# Nanobody recognition of a strand surface on a GIY-YIG nuclease family protein

An exposed β-strand poses a mixed chemical problem: a binder must cover its nonpolar side chains while compensating nearby polar groups for the water they lose. The site considered here, on a GIY-YIG nuclease family protein from Bacteroidota, combines strand residues with parts of neighboring helices. All structures and effects described come from structure prediction, and none has been measured.

Target sequence: MLSLSAFFFIGIVKYYLYILYSKSLNRYYVGHTKNLSDRLSKHLANHSGFTGKAKDWILVYSEDYPTKQDAYRRERQLKSWKSRLKIEDLIEH

Starting nanobody (VHH) and initial lead: QVQLVESGGGLVQAGGSLRLSCAASGSIDNYVRVGWYRQAPGKQRELVAAIYSEDYIKYADSVKGRFTLSRDNAKNTVYLQMNSLKPEDTAVYYCNVLQGGNYWGQGTQVTVSS

The two are predicted to dock like this:
């Protein structure tokens, strides 16, 4: 019989590819993280960088992955598109 | 994982109304997006309406002013009120939750006759 502790060890850690949108900037941002809620809070905090240019960022898309490397590879793929239209198509379809 | 159960589809005359419901069986905390897509025969599935965090709601241009998306967090349920229905709204409607990945219901048929 599996103990409750052994059950929790079987659990899967997830990493995320994510896309933010700012209505005020009309811009998207692509990143990866282990913790979506923590990352969104940091983007909304008063910090420098691209996402610091607005306070209305919302999370509009995510995908989960078993490893950080997979989430990062997906992020790089999306950034390599250099295409707002492809990002919008992914979000909408 | 999240399981989704749609209801409320059916046959309706043009100009009529339907309300679709989608009950989620799991926690919907931290949803990236919850809403509805549809797929008509021979067409690509398309977004109809979605609620994002911070109560941002996006509608497809073809349904603005006719459809209203709402949600009841206590019941983990999302509603799509569809008014002034047109034959062009005929499709299978899918509930969708985006939370790390996409979760889809089985779909509910909406048929709008002349």
């Amino acid at each position: 019989m599996l103990s409750l502790s052994a059950f929790f060890f079987i659990g899967i850690v997830k990493y995320y590819l994510y896309i933010l949108y700012s209505k005020s900037l009309n811009r998207y941002y692509v990143g990866h993280t282990k913790n979506l809620s923590d990352r969104l809070s940091k983007h909304l905090a008063n910090h420098s960088g691209f996402t610091g240019k607005a306070k209305d960022w919302i999370l509009v898309y995510s995908e989960d992955y078993p490893t950080k490397q997979d989430a990062y590879r997906r992020e790089r793929q999306l950034k390599s598109w250099k295409s707002r239209l492809k990002i919008e198509d992914l979000i909408e379809h | 994982q999240v399981q989704l159960v749609e209801s409320g589809g059916g046959l309706v005359q043009a100009g009529g109304s339907l309300r679709l419901s989608c009950a989620a069986s799991g926690s919907i905390d931290n949803y990236v997006r919850v809403g509805w897509y549809r797929q008509a025969p021979g067409k690509q599935r398309e977004l109809v309406a979605a609620i994002y965090s911070e109560d941002y709601i996006k509608y497809a241009d073809s349904v603005k002013g006719r459809f209203t998306l709402s949600r009841d967090n206590a019941k983990n349920t999302v509603y799509l009120q569809m008014n002034s229905l047109k034959p062009e709204d005929t499709a299978v409607y899918y509930c969708n939750v985006l939370q790390g990945g996409n979760y889809w219901g089985q779909g509910t048929q909406v048929t709008v006759s002349s």

Residues are numbered sequentially along each chain, not by an antibody scheme.

## CDR1 and CDR3 contacts

The first variant combines Arg33→His + Leu98→Phe + Gly101→Trp. In the starting binder, Arg33 hydrogen-bonds to the backbone of target Ile91, Leu98 rests against target Tyr61, and Gly101 grazes target Asp64. This variant probably binds less strongly, and the starting design remains the lead. The model cannot place it reliably, and no single mutation can be blamed.

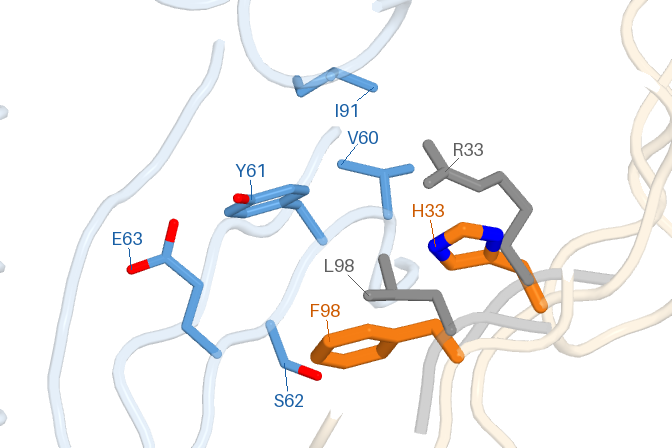
Leu98→Phe and Arg33→His overlaid on the earlier pose, with old side chains gray, new ones orange, and target residues, including Tyr61 and Ile91, blue. The close-ups each come from a single predicted structure, whose polar contacts are dashed; some don't hold up in repeat predictions, and the text doesn't count them.

Gly101→Arg places a long cationic side chain where the binder only brushes target Asp64. If we introduce it, we see much tighter predicted binding, and the variant becomes the current lead. Arg101 forms a salt bridge with Asp64, which apparently outweighs repulsion from nearby target Lys14.

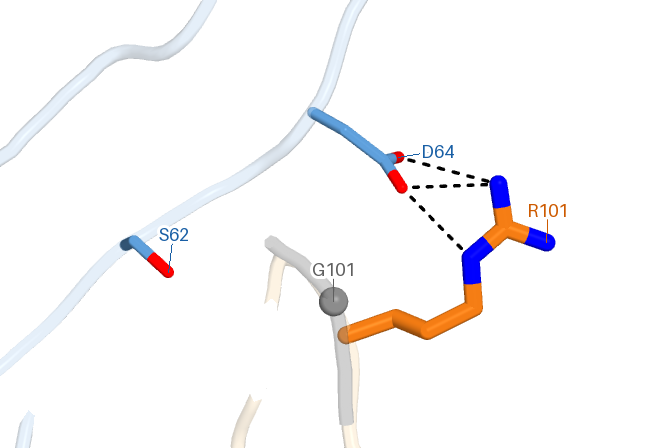
Gly101→Arg with target Ser62 and Asp64.

Leu98→Gln makes the side chain lying against target Tyr61 polar. Relative to the current lead, it leaves the modelled association essentially unaltered and is not retained. Gln98 keeps the Tyr61 contact and hydrogen-bonds to the backbone and side chain of target Ser62, perhaps only repaying the cost of desolvating its amide.

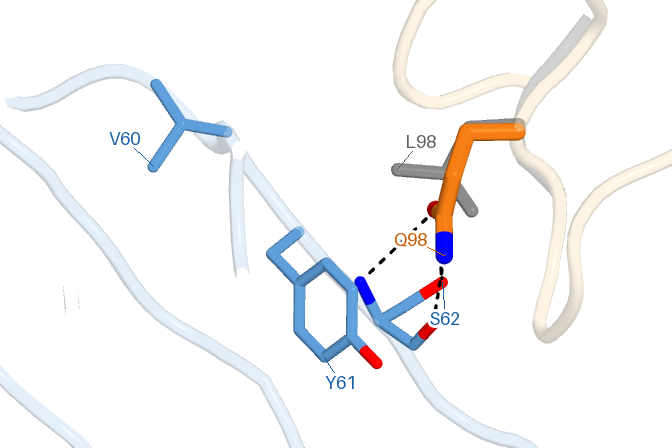
Leu98→Gln with target Val60, Tyr61 and Ser62.

## The target strand from Ile58 to Asp64

Tyr52→Met replaces the CDR2 ring that covers target Val60 with a flexible thioether. For this variant, the predicted affinity declines sharply, and the lead stands. No dependable binding geometry emerges, suggesting that hydrophobicity alone cannot substitute for a flat, rigid ring.

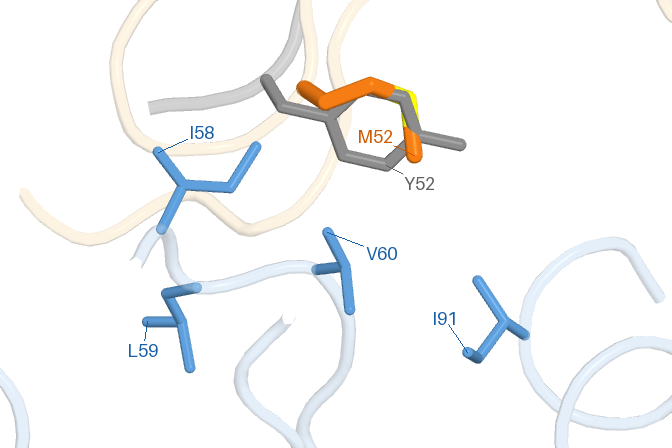
Tyr52→Met overlaid on the earlier pose, with target Ile58, Val60 and Ile91.

Leu98→Ile exchanges the binder residue on target Tyr61 for its isomer. Against the current lead, it is predicted to make a far poorer binder and is discarded. Its placement is uncertain; branching next to the backbone may fit badly in a space that accepts leucine and glutamine.

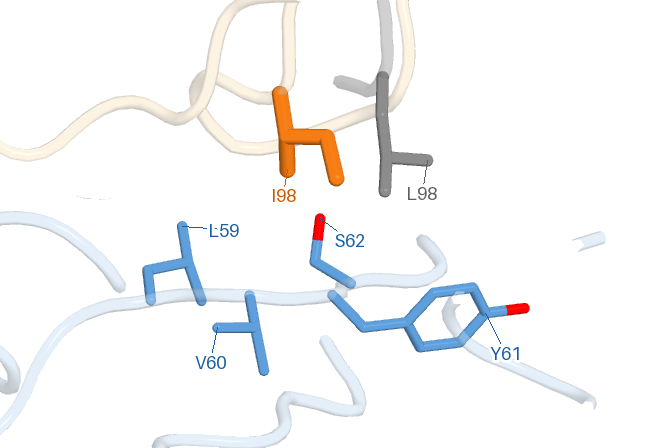
Leu98→Ile with target Leu59 through Ser62.

The binder is next altered by Arg101→Ala, which removes both the salt bridge to target Asp64 and the like charge near target Lys14. Its predicted grip is thereby greatly loosened, so Arg101 stays. The variant has no well-defined pose, consistent with the salt bridge acting as an anchor.

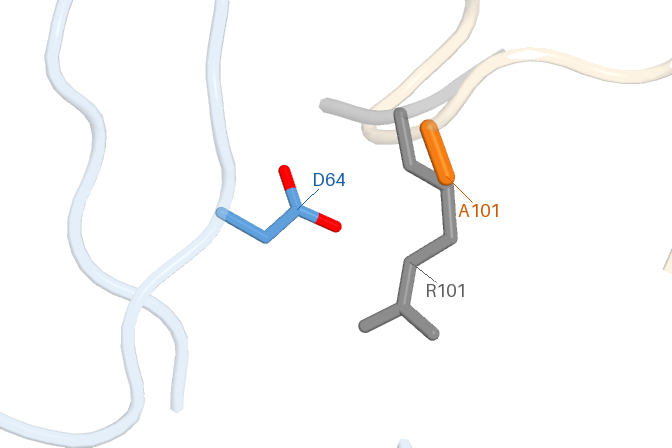
Arg101→Ala with target Asp64.

Val32→Ile + Arg33→Tyr + Tyr56→Phe spans CDR1 and CDR2. In the starting complex, Val32 lies across target Leu59, Val60 and Tyr61, Arg33 bonds to the target Ile91 backbone, and Tyr56 meets target Ile58. The variant probably binds much less strongly and is dropped. It cannot be positioned with confidence. Added bulk at binder position 32 or loss of the arginine hydrogen bond could contribute, but the effects are not separated.

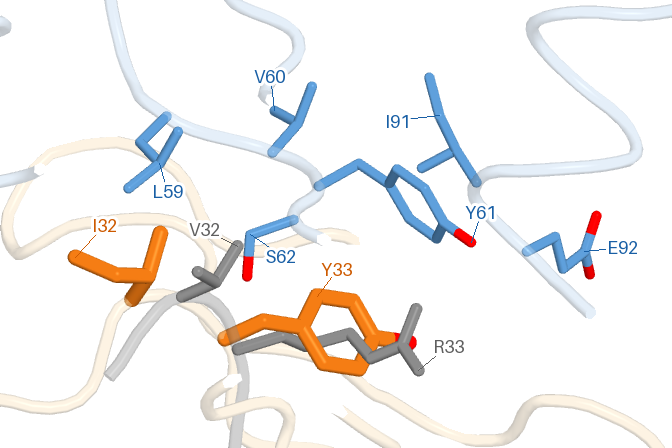
Val32→Ile and Arg33→Tyr overlaid on the earlier pose, with target Leu59 through Ser62, Ile91 and Glu92.

Glu54→Asp shortens an acidic binder side chain that leans on target Ile58. On introducing it, we see much looser computed binding, and the lead is unchanged. No reliable contacts are available to explain so large an effect. One possibility is that the shorter chain holds its charge too close to a nonpolar surface.

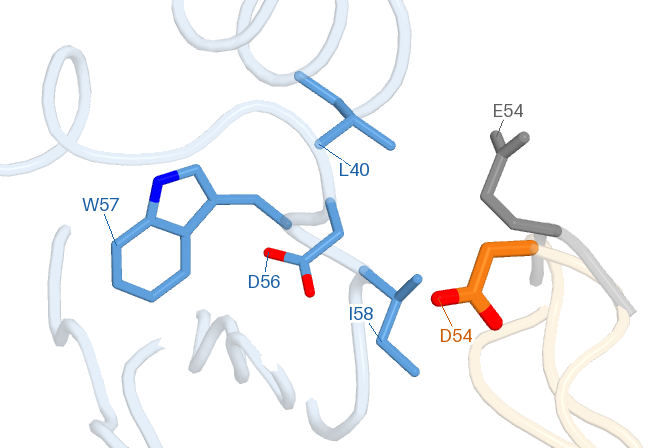
Glu54→Asp overlaid on the earlier pose, with target Leu40, Asp56, Trp57 and Ile58.

Leu98→Ile + Gly100→Thr changes the contact with target Tyr61 together with a glycine whose backbone hydrogen-bonds to target Ser62 and to the main chain of target Asp64. Relative to the current lead, the pair greatly weakens the predicted association and is set aside. The binding mode is unresolved. Because Leu98→Ile is damaging alone, the result says little about threonine.

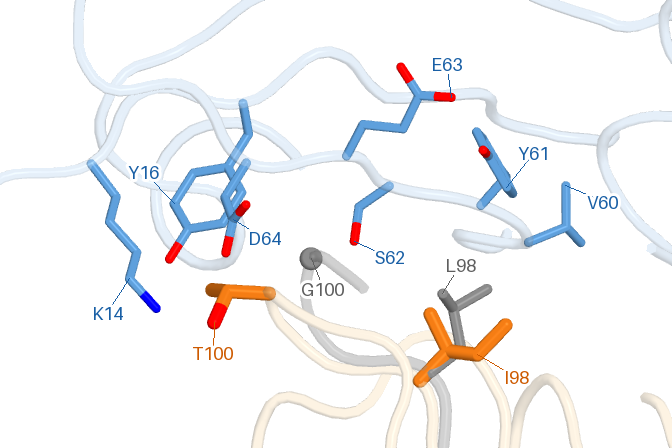
Leu98→Ile and Gly100→Thr overlaid on the earlier pose, with target Tyr16, Tyr61, Ser62 and Asp64.

Glu54→Gly + Arg101→Gly removes the side chains that engage target Ile58 and Asp64, respectively. The expected affinity falls steeply, and neither mutation is kept. No convincing complex is obtained. Loss of the salt bridge could account for this by itself, leaving the effect of binder Gly54 unknown.

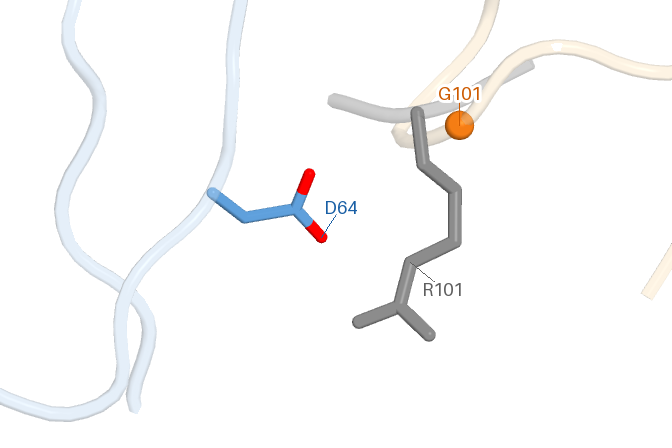
Arg101→Gly with target Asp64.

Tyr52→Val + Ser53→Asp + Gly100→Asn replaces the ring on target Val60, a serine bonded to the target Leu59 backbone, and the glycine paired with target Ser62 and Asp64. Against the current lead, the combination is predicted to give a much poorer binder and is not adopted. Its orientation on the target is unclear. Lost aromatic packing, a poorly accommodated charge and crowding in CDR3 are all plausible causes.

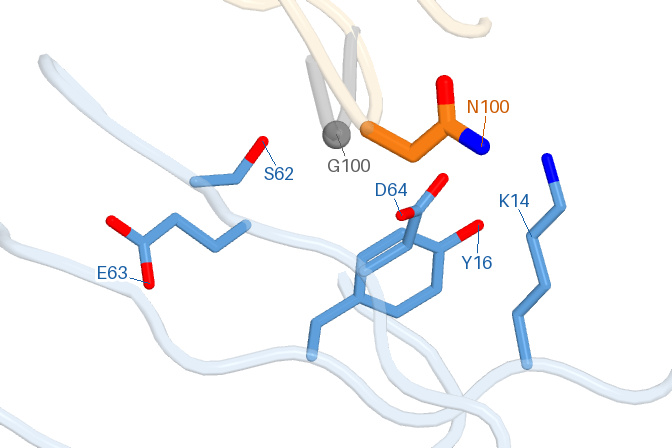
Gly100→Asn overlaid on the earlier pose, with target Tyr16, Ser62 and Asp64.

## The central strand and flanking helices

The binder is altered by Val32→Ala + Glu54→Asn + Leu98→Gln, at residues touching the target's Leu59–Tyr61 stretch, Ile58 and Tyr61, respectively. Its modelled grip is thereby tightened, and all three mutations enter the current lead. Those contacts persist, and Gln98 adds a hydrogen bond to the target Ser62 backbone. Since Leu98→Gln alone makes little difference, the gain may arise from the other mutations or from the combination. Asparagine is accepted here at binder position 54, hinting that the difficulty with the similarly sized aspartate is its charge.

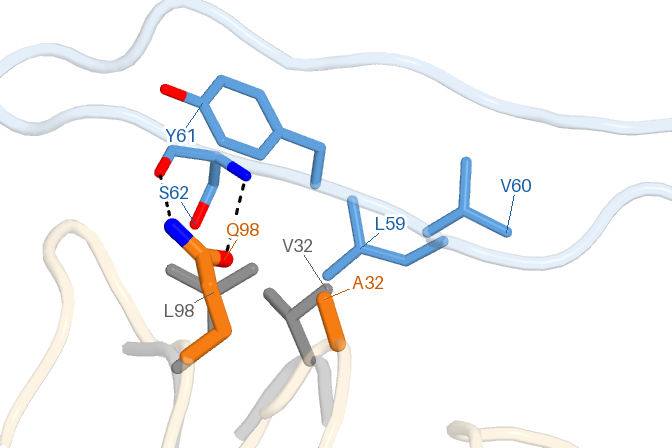
Val32→Ala and Leu98→Gln with target Leu59 through Ser62.

Lys58→Ala + Gln99→Asn alters marginal contacts. Binder Lys58, salt-bridged to target Glu92 in the starting design, now only skims it, while Gln99 lightly touches target Ser62. The variant probably binds far less strongly, and the lead is retained. It yields no trustworthy pose, and such slight contacts do not explain the loss.

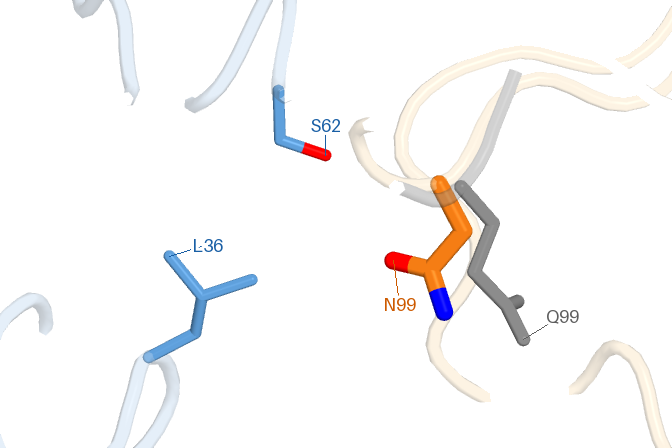
Gln99→Asn overlaid on the earlier pose, with target Leu36 and Ser62.

Gly100→Lys adds a long side chain where the binder backbone bonds to target Ser62 and Asp64. If we introduce it, we see far looser predicted binding, so glycine is kept. The model finds no settled arrangement. Close backbone pairing may leave no room for a side chain, or may require a conformation that glycine adopts most easily.

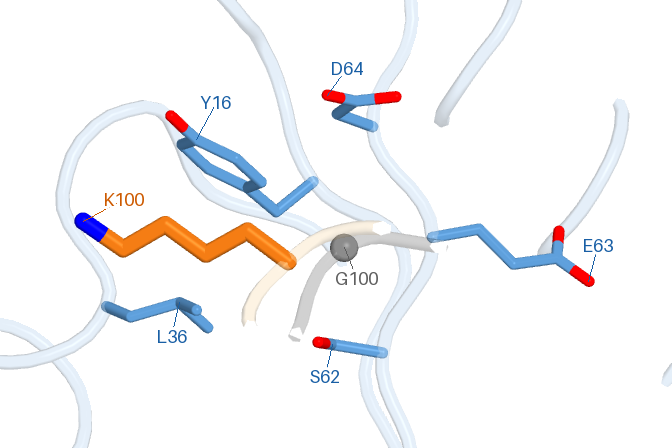
Gly100→Lys with target Tyr16, Leu36, Ser62 and Asp64.

Ala32→Ile enlarges the binder residue facing target Leu59, Val60 and Tyr61. Relative to the current lead, it greatly weakens the computed association and is not carried forward. Ile32 keeps these contacts and also reaches target Ser62, but binder Asn30 leaves target Ser37, and binder Ser53 loses its hydrogen bond to the target Leu59 backbone. Isoleucine may wedge apart surfaces that accommodate alanine or valine.

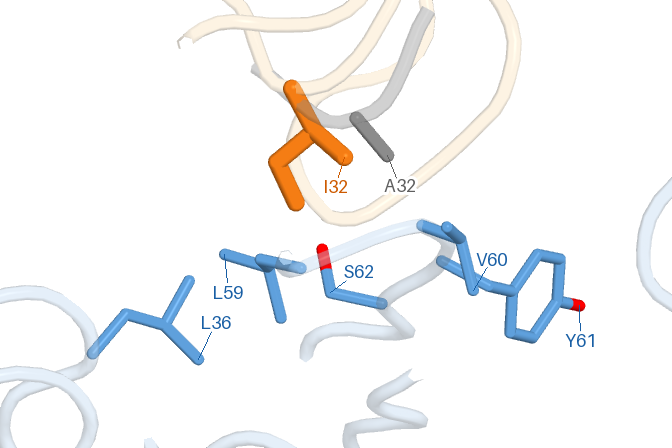
Ala32→Ile with target Leu36 and Leu59 through Ser62.

Tyr31→Leu + Tyr52→Phe replaces one tyrosine that scarcely reaches target Leu59 and another that sits on target Val60. For this variant, the predicted affinity improves, and it becomes the current lead. Leu31 nestles against target Leu36, Ser37 and Leu59, while Phe52 covers target Ile58 and Val60. Binder Arg33 gains a hydrogen bond to the Val60 backbone, although binder Asn30 loses contact with target Ser37, as does binder Ala32 with target Leu59 and Val60. A closer hydrophobic fit is the likely reason, but neither mutation is tested alone.

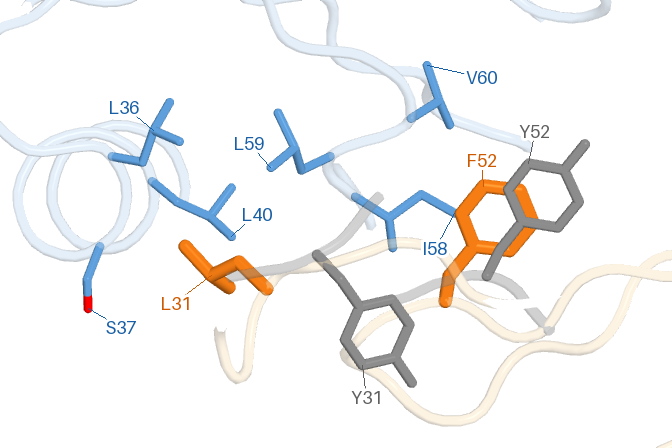
Tyr31→Leu and Tyr52→Phe with target Leu36, Ser37, Leu40 and Ile58 through Val60.

## The interface as a whole

The best design overall carries Tyr31→Leu + Val32→Ala + Tyr52→Phe + Glu54→Asn + Leu98→Gln + Gly101→Arg. It is predicted to bind far more strongly than the starting nanobody, and its interface is modelled with moderate confidence.

Final sequence: QVQLVESGGGLVQAGGSLRLSCAASGSIDNLARVGWYRQAPGKQRELVAAIFSNDYIKYADSVKGRFTLSRDNAKNTVYLQMNSLKPEDTAVYYCNVQQGRNYWGQGTQVTVSS

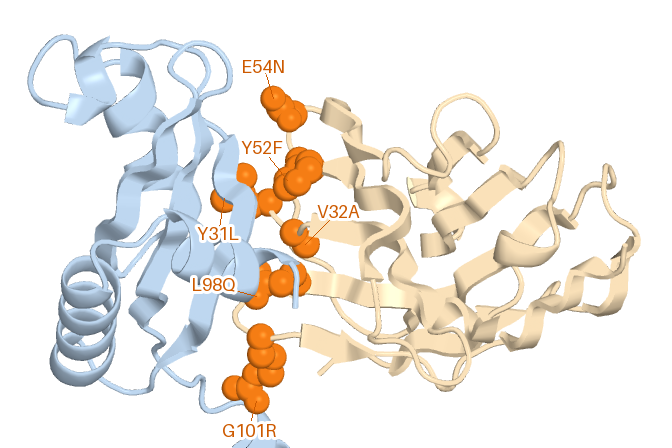
The final complex, with the target pale blue, the binder pale orange, and side chains that differ from the start as orange spheres.

At the polar end of the strand, the predictions favor arginine at binder position 101, paired with target Asp64, and glycine at position 100, whose backbone bonds to target Ser62 and Asp64. Binder position 98 accepts leucine or glutamine against target Tyr61.

At the nonpolar end, they favor an aromatic ring at binder position 52 over target Ile58 and Val60. Leucine at binder position 31, alanine at 32 and neutral asparagine at 54 also suit this surface, although each is supported only in combination. Binder Arg33 and framework Tyr37 complete the interface by hydrogen-bonding to the target backbone, the former at Val60 and Ile91 and the latter at Glu92.

The predictions argue against isoleucine at binder positions 32 and 98, methionine at 52, aspartate at 54, a side chain at 100, removal of Arg101, and the pair Lys58→Ala + Gln99→Asn. They favor a binder that lies close along the strand, covering its nonpolar side chains, satisfying its backbone and meeting target Asp64 with a positive charge.